Redesigning a minibinder against cyanophycinase

The target is a cyanophycinase from the Microgenomates group, possibly a single domain of the enzyme. The binder is an 86-residue miniprotein. All structures and binding outcomes here are computed predictions, and none has been measured in an assay.

Target sequence: MNADIIIGESSGAMIVGEFRPTYQNNKTIVTKGLGILKDTIIEAHYTQRDNHQALRDEMKMSGVEYGIGIDNNTGIIIDTKTYPKKYDVVGSGLVELIKKS

Starting binder: MEEVEKVAEEEGLKVVDAKRVGDIIVVQFENGKFVVLVSEKGEKKDKIILLSNPEDSGSEIEIKKENNRLVIEFGGKDKLKIKIID

Modelled complex:
Amino acid sequence: MNADIIIGESSGAMIVGEFRPTYQNNKTIVTKGLGILKDTIIEAHYTQRDNHQALRDEMKMSGVEYGIGIDNNTGIIIDTKTYPKKYDVVGSGLVELIKKS
Amino acid sequence: MEEVEKVAEEEGLKVVDAKRVGDIIVVQFENGKFVVLVSEKGEKKDKIILLSNPEDSGSEIEIKKENNRLVIEFGGKDKLKIKIID
Repeated sequence: MNADIIIGESSGAMIVGEFRPTYQNNKTIVTKGLGILKDTIIEAHYTQRDNHQALRDEMKMSGVEYGIGIDNNTGIIIDTKTYPKKYDVVGSGLVELIKKS
Repeated sequence: MEEVEKVAEEEGLKVVDAKRVGDIIVVQFENGKFVVLVSEKGEKKDKIILLSNPEDSGSEIEIKKENNRLVIEFGGKDKLKIKIID
């Protein structure tokens, strides 16, 4: 992918990672994303869908180093040169960046 | 554009619209969710912006060129609205 700026919203945010959550047969599995943000899986609607444990489970299923949970009405701005050490959060909710234990 | 659509379809995301406006590619999925790719000449920039907004309405995207600047505004009523000026 050769782009200067990438913007993803909700499911468009979740596809930006290396893997993404997919709901199939009443359960969540991980499938391949665009791979733009390496070693990362992303959950939108984080608090609103009570996805805190799901994100951790998805990290284990995919083996990624990082997980990002993004609340509704919230965004994260990433410079890939400084990710995951620095990032900006905008909006009214929370962003949780989790590193694999 | 074609790369994003291909990966999304392979992964089960339903693409409902895809269009190119100059250096901007917009891919929309069901329920008005989206990915926007901005590709500028000569220099690869590495900014990634990820948003979450409520699912019960689509997000609005406005892309326009003002005074030789690219303005991308997205979000909407009762949602996080972000304006990017290049």

The site includes two target strands, Asp4 to Glu9 and Asn73 to Asp79, with a short helix and nearby loops. The binder's fourth strand, residues 47 to 52, hydrogen-bonds to both through its backbone. Each round makes one or more swaps in the parent, the best design so far.

Round 1. With F34Y+L37M+P54V in place, the binder is predicted to bind the target worse. Phe34, on the third strand, packs against target Glu9 and shares a backbone hydrogen bond with it, whereas Tyr34 only grazes it. Met37 keeps target Ala3 but loses Met1 and Ile6, and Val54 loosens a loop contact with target Asn72. All three positions give up contact, so no one swap can be blamed.

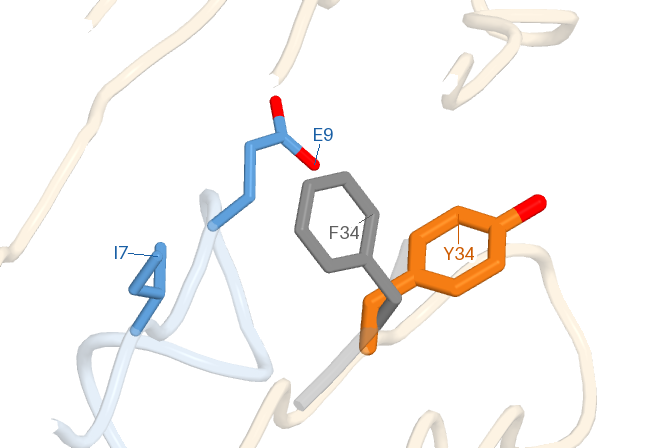
F34Y near target Ile7 and Glu9, with the old side chain gray, the new one orange and target residues blue. Dashes in these pictures mark polar contacts in a single prediction; the description keeps to bonds found in a majority of the models.

Round 2. For the complex, D46Y+I49L+L80I is an affinity-reducing change in the prediction. In the loop before the fourth strand, Tyr46 adds packing on target Ala3, Asp4 and Ile6 but loses the backbone pairing of Asp46 with target Asp4. Leu49 keeps its strand hydrogen bonds but no longer reaches target Ile77, while Ile80 adds target Asn73. The new packing may not repay what is lost along the strand.

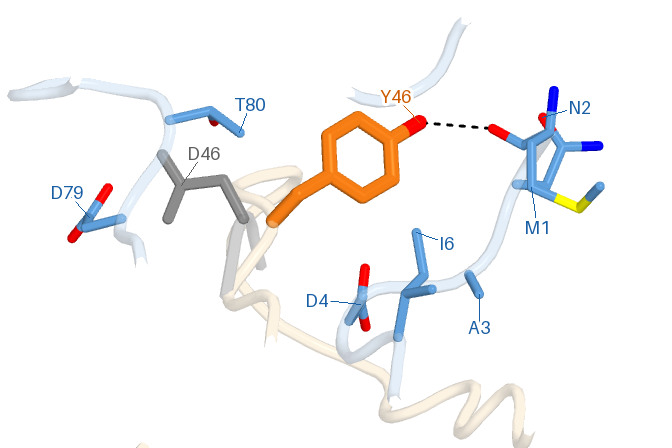
D46Y among target Met1, Ala3, Asp4, Ile6 and Thr80.

Round 3. In silico, A8N should lower affinity for the target. Ala8, in the first helix, lightly touches target Ile15, and Asn8 has no lasting contact. Its helix neighbors Glu3 and Val7 lose target Met1 and Leu34. Asparagine favors helices less than alanine does, so the swap may unsettle this segment.

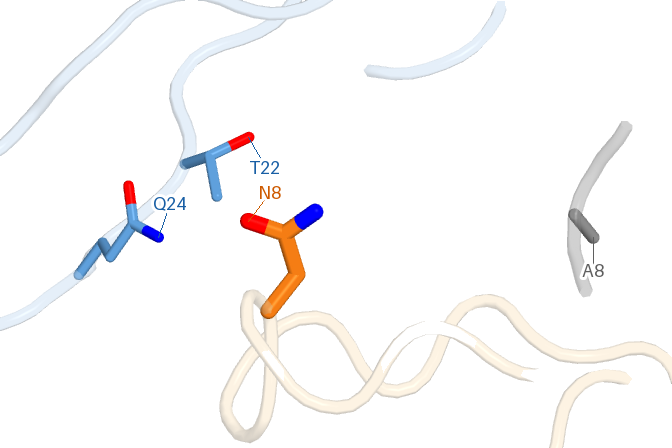
A8N with target Thr22 and Gln24, the old binder overlaid on the new pose.

Round 4. The predicted binding of D46N+P54K+E62F outperforms that of the parent. Asn46 retains the backbone bonds to target Asp4 and Thr80 while removing a negative charge near Asp4 and Asp79, which may ease repulsion. Lys54 replaces proline's packing on target Asn72 with a backbone hydrogen bond to Asn73. Position 62, on the fifth strand, makes no stable target contact before or after. The credit cannot be divided, and all three swaps enter the new parent.

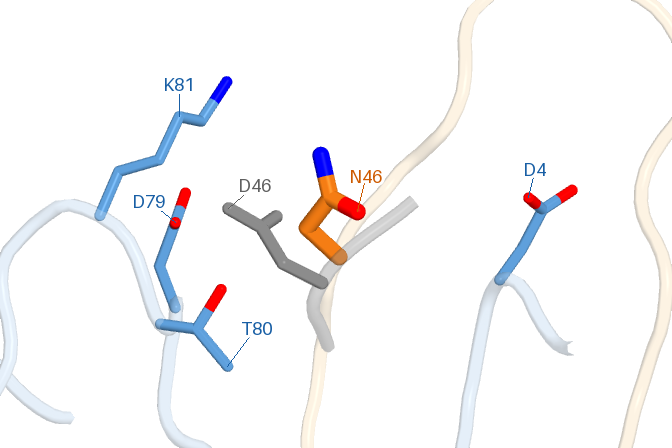
D46N beside target Asp4, Asp79, Thr80 and Lys81.

Round 5. With L80P in place, the binder is expected to bind less well. Leu80, in a loop, rests on target Asn73 and Gly91, but proline reaches only Asn73. Binder Lys54 also loses its hydrogen bond to that residue. A short, rigid ring probably covers this surface less well than leucine.

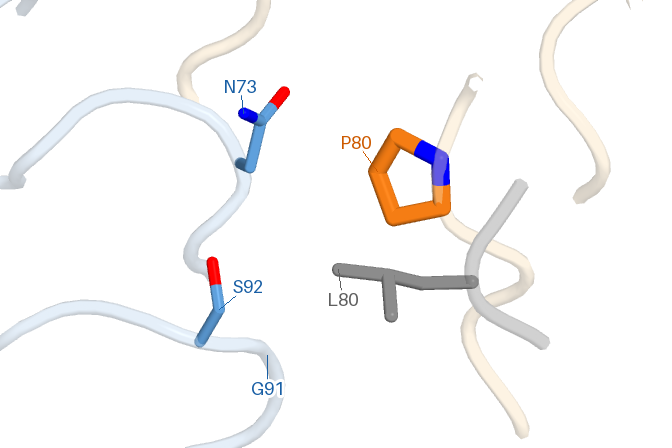
L80P near target Asn73, Gly91 and Ser92.

Round 6. The F34N+K45W+K47H variant is computed to be affinity-reducing. Trp45 extends its loop's contact from target Ile5 to Ala3, Ile6 and Ile36, and His47 adds packing on target Ile5 and Asp79. However, Asn34 gives up phenylalanine's packing on target Glu9, and binder Glu40 loses packing on target Asp4 and Ile5. Added bulk at one place may displace useful contacts nearby.

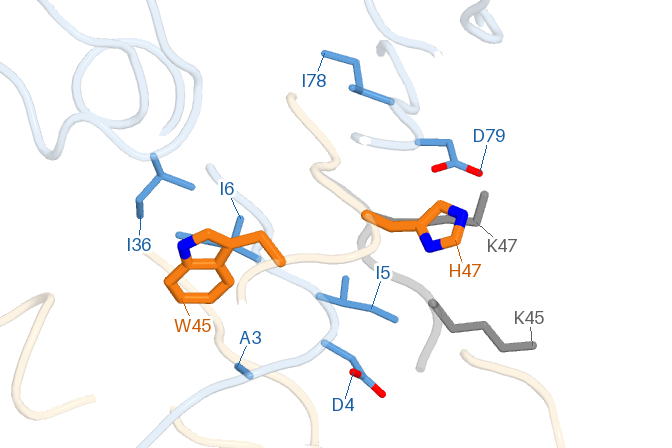
K47H and K45W with target Ala3, Asp4, Ile5, Ile6, Ile36 and Asp79.

Round 7. In silico, F34H+S52N+I61H should lower affinity sharply. Ser52 ends the fourth strand, lying against target Ala44 and Ile70 and hydrogen-bonding to His45 and Asn72. The larger Asn52 loses the His45 bonds and bonds instead to the backbone of target Ile70 and Asp71. His34 loses packing on target Glu9, which position 61 retains. Serine may fit its polar niche better, although the other swaps could contribute.

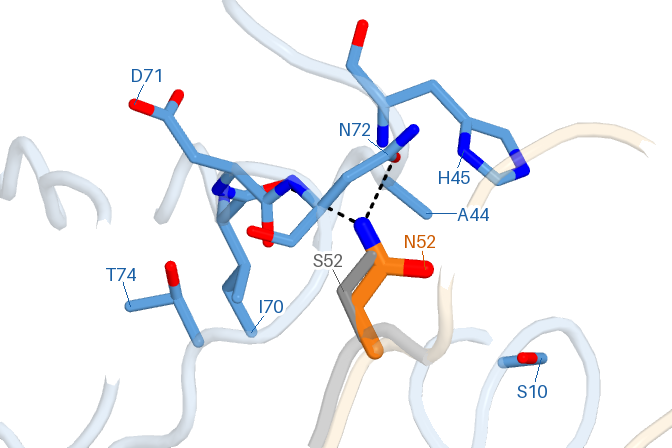
S52N among target Ala44, His45, Ile70, Asp71, Asn72 and Thr74.

Round 8. The modelled binding of M1F+S39A+K54R falls far short of the parent's. Binder position 1 stays off the target, and Ala39 loses serine's faint contact with target Asn2 and Asp4. Arg54 packs on target Asn73 but lacks the backbone hydrogen bond made by Lys54. These modest changes do not readily explain so large a decline.

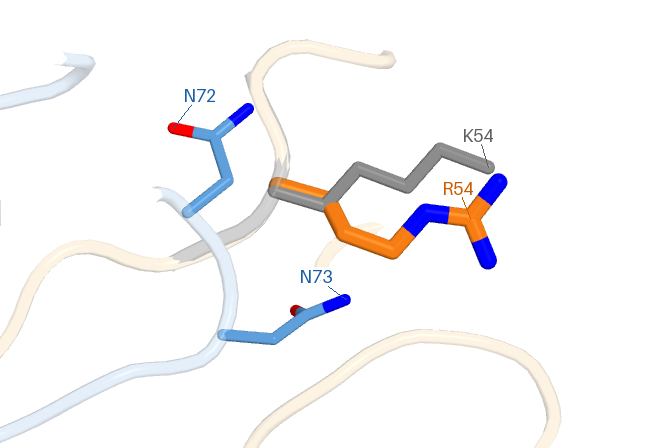
K54R beside target Asn72 and Asn73.

Round 9. With E40P+K47V+I49P in place, the binder is predicted to bind much worse, and it adopts a different pose. Ile49 pairs with the backbone of target Ile6 and Gly8 and packs on Ile5, Ile7 and Ile77, whereas Pro49 merely brushes Ile7. Val47 touches target Ile5 without the former backbone pairing, and Pro40 loses target Asp4 and Ile5. Proline has no amide hydrogen to donate, so placing it within the pairing strand is a likely cause.

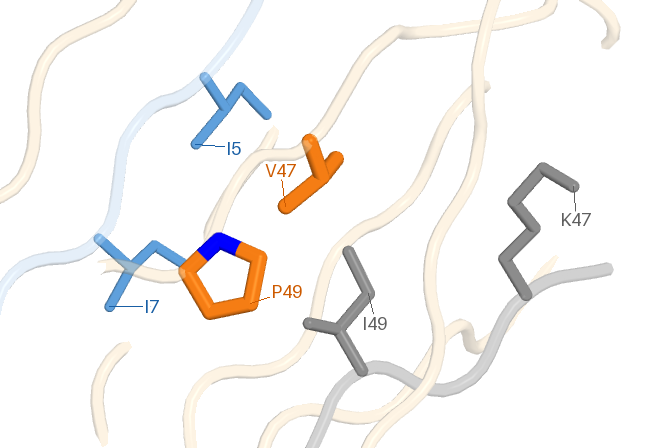
I49P and K47V with target Ile5 and Ile7, the old binder overlaid on the new pose.

Round 10. For the complex, E11D+G12S+L80Y is predicted to be strongly affinity-reducing. At the end of the first helix, Asp11 trades packing on target Lys32 for contact with Thr31 and a salt bridge to Arg20. Ser12 and Tyr80 make no lasting target contact, so leucine's packing on target Asn73 and Gly91 disappears. Binder Leu13 and Phe29 also lose target Leu34. The salt bridge apparently cannot offset the lost packing.

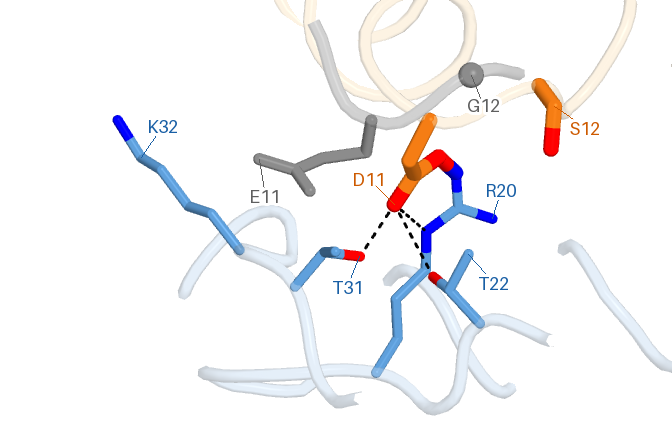
E11D and G12S near target Arg20, Thr22, Thr31 and Lys32, the old binder overlaid on the new pose.

Round 11. In silico, V36I+E60L+G75P should raise affinity for the target. The pose shifts: binder Leu13 leaves target Ile15, Arg20 and Leu34, while binder Asp17 and Lys19 arrive on target Val90 and Ile77. Ile36 keeps valine's packing on target Ile7 without its backbone pairing, and Pro75 stays clear of the target. Glu60 has no steady contact, but Leu60 skims a largely nonpolar patch including target Ile6, Ile15, Val16 and Leu34. That better chemical match may favor the shift, though no swap is isolated. All three pass into the new parent.

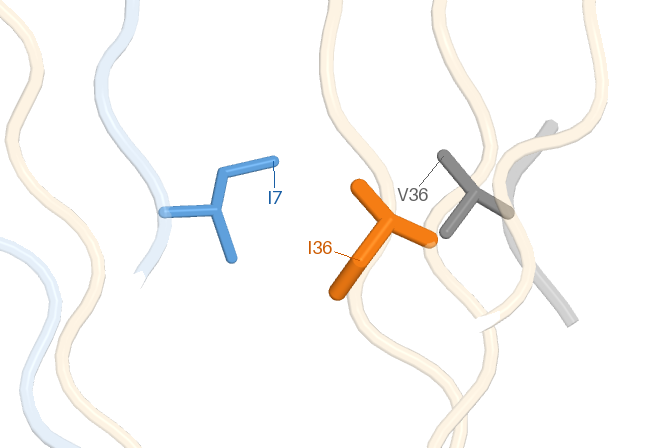
V36I against target Ile7, the old binder overlaid on the new pose.

Round 12. The predicted binding of K64R parallels that of the parent, which is retained. Lysine and arginine at this fifth-strand position both make only glancing contact with target Asn2, Ala3 and Asp4. Keeping the charge at such a peripheral position seems to change little.

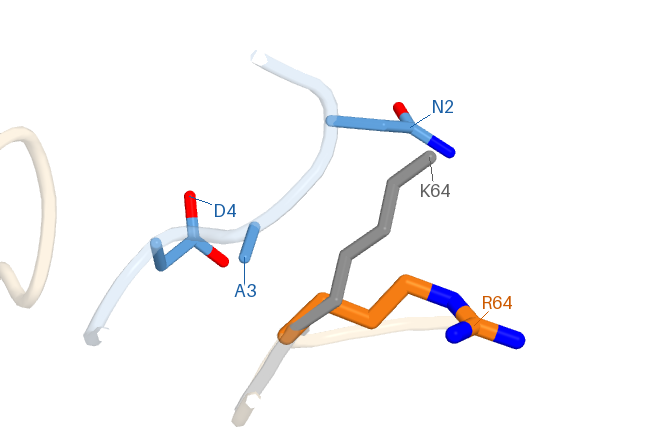
K64R near target Asn2, Ala3 and Asp4.

Round 13. With L51I+I61V+K64R in place, the binder is expected to bind about the same, and the parent stays. Ile51 preserves the backbone bonds to target Gly8 and Ser10 and the packing on Glu9, adding Gly75. Val61 keeps its backbone pairing with target Ile7, and Arg64 remains peripheral. These conservative swaps are probably tolerated because the strand pairing survives.

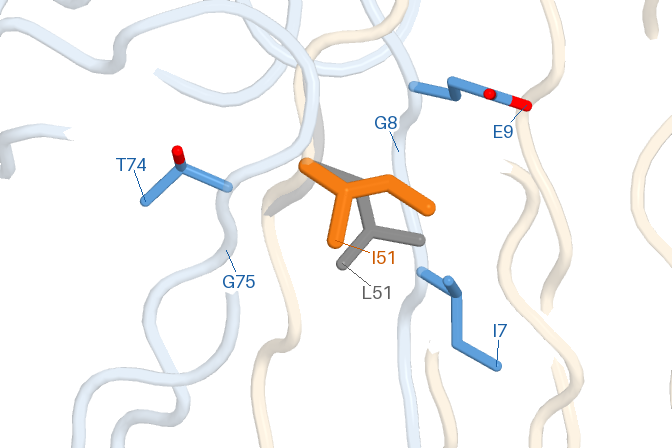
L51I among target Ile7, Gly8, Glu9, Thr74 and Gly75.

Round 14. The F34Y variant is strongly affinity-reducing in the model. In the shifted pose, Phe34 packs on target Asn73 and Thr74. Tyr34 instead packs on and hydrogen-bonds to target Glu9, while binder Ser57 loses its own bond to Glu9. This swap stands alone, so the added hydroxyl accounts for the difference, perhaps by drawing the ring away from its seat.

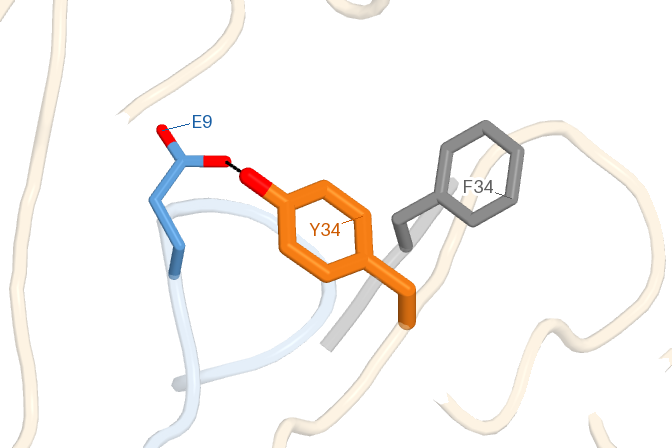
F34Y beside target Glu9, the old binder overlaid on the new pose.

Round 15. In silico, I36L+S52P+I82L should reduce affinity greatly. Positions 36 and 82 keep their contacts with target Ile7, firm and faint respectively. Pro52 still packs on target Ala44 and Ile70 and adds Ala13, but loses serine's hydrogen bonds to His45, Asn72, Asn73 and Thr74. The loss of that network is the likeliest explanation.

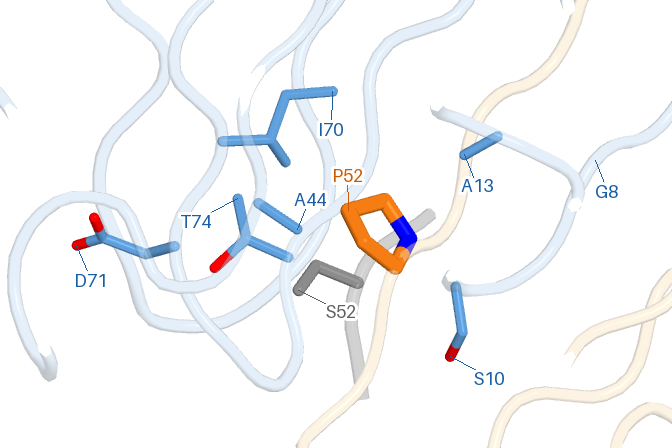
S52P among target Ala13, Ala44, Ile70 and Thr74.

Round 16. The computed binding of L50Q+D56T+I63V underperforms the parent's by a wide margin, and the pose is different. Leu50 fills a hydrophobic pocket of target Ala13, Val16, Ile42, Ile70 and Ile76, whereas Gln50 has no stable contact. Thr56 loses aspartate's hydrogen bonds to target Ser11, and Val63 moves from target Ile5 to Ile36, Leu37 and Ile78. Burying a polar amide is costly, which probably drives the fourth strand from its place.

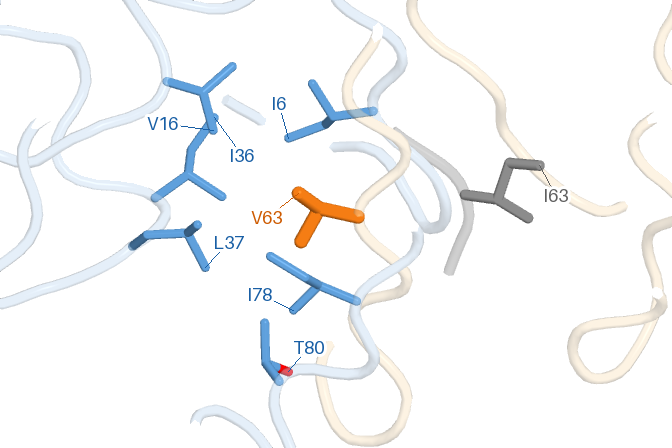
I63V with target Ile6, Ile36, Leu37 and Ile78, the old binder overlaid on the new pose.

Round 17. With K47V in place, the binder is predicted to bind the target better, and the swap is kept. Val47 maintains the backbone pairing with target Asp4 and Ile6 and the packing on Ile5. The salt bridge from Lys47 to target Asp79 is lost, but binder Lys44 forms one instead. Valine favors strands and suits a nonpolar neighbor, which may explain the gain. Its appearance in round 9 suggests that the accompanying prolines caused that decline.

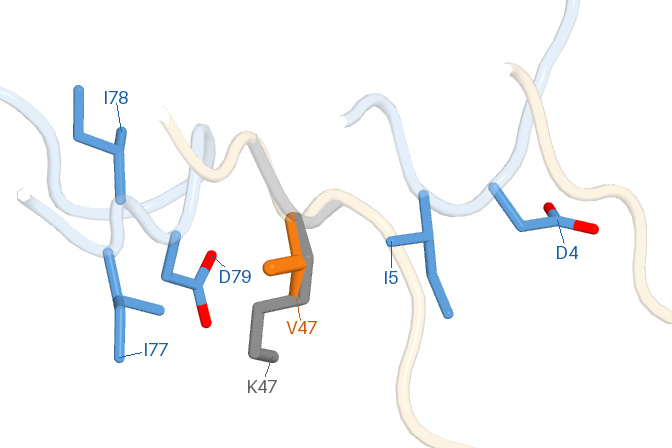
K47V among target Asp4, Ile5, Ile77, Ile78 and Asp79.

The best design carries V36I+D46N+K47V+P54K+E60L+E62F+G75P. It is predicted to bind far better than the starting binder, with a confidently modelled interface.

Final binder: MEEVEKVAEEEGLKVVDAKRVGDIIVVQFENGKFVILVSEKGEKKNVIILLSNKEDSGSLIFIKKENNRLVIEFPGKDKLKIKIID

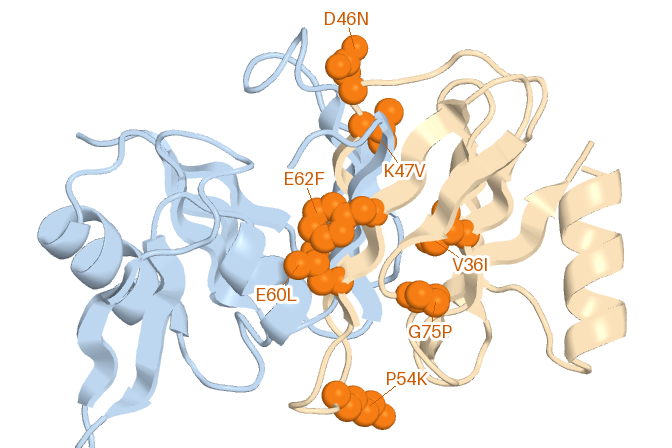
The final complex, with the target pale blue, the binder pale orange and side chains that differ from the start shown as orange spheres.

The predictions favor a binder whose residues 46 to 52 pair with both target strands, backed by a fifth strand running along target Asp4 to Glu9. Within this core they favor valine at 47, isoleucine at 49 against target Ile7 and Ile77, leucine in the hydrophobic pocket at 50, and a small hydrogen-bonding serine at 52. Leucine and isoleucine serve equally at 51. Around the core, they favor phenylalanine at 34, leucine at 80 and a nearby lysine for target Asp79. Neutral Asn46 and nonpolar Ile36, Leu60 and Phe62 also belong to the preferred design, although each arrives with other swaps and Phe62 meets the target only in the shifted pose.

The predictions disfavor proline in the pairing strand, a polar residue at 50 and more polar replacements for Phe34. They also give little reason to add a hydrogen bond or salt bridge at the expense of existing packing or backbone pairing.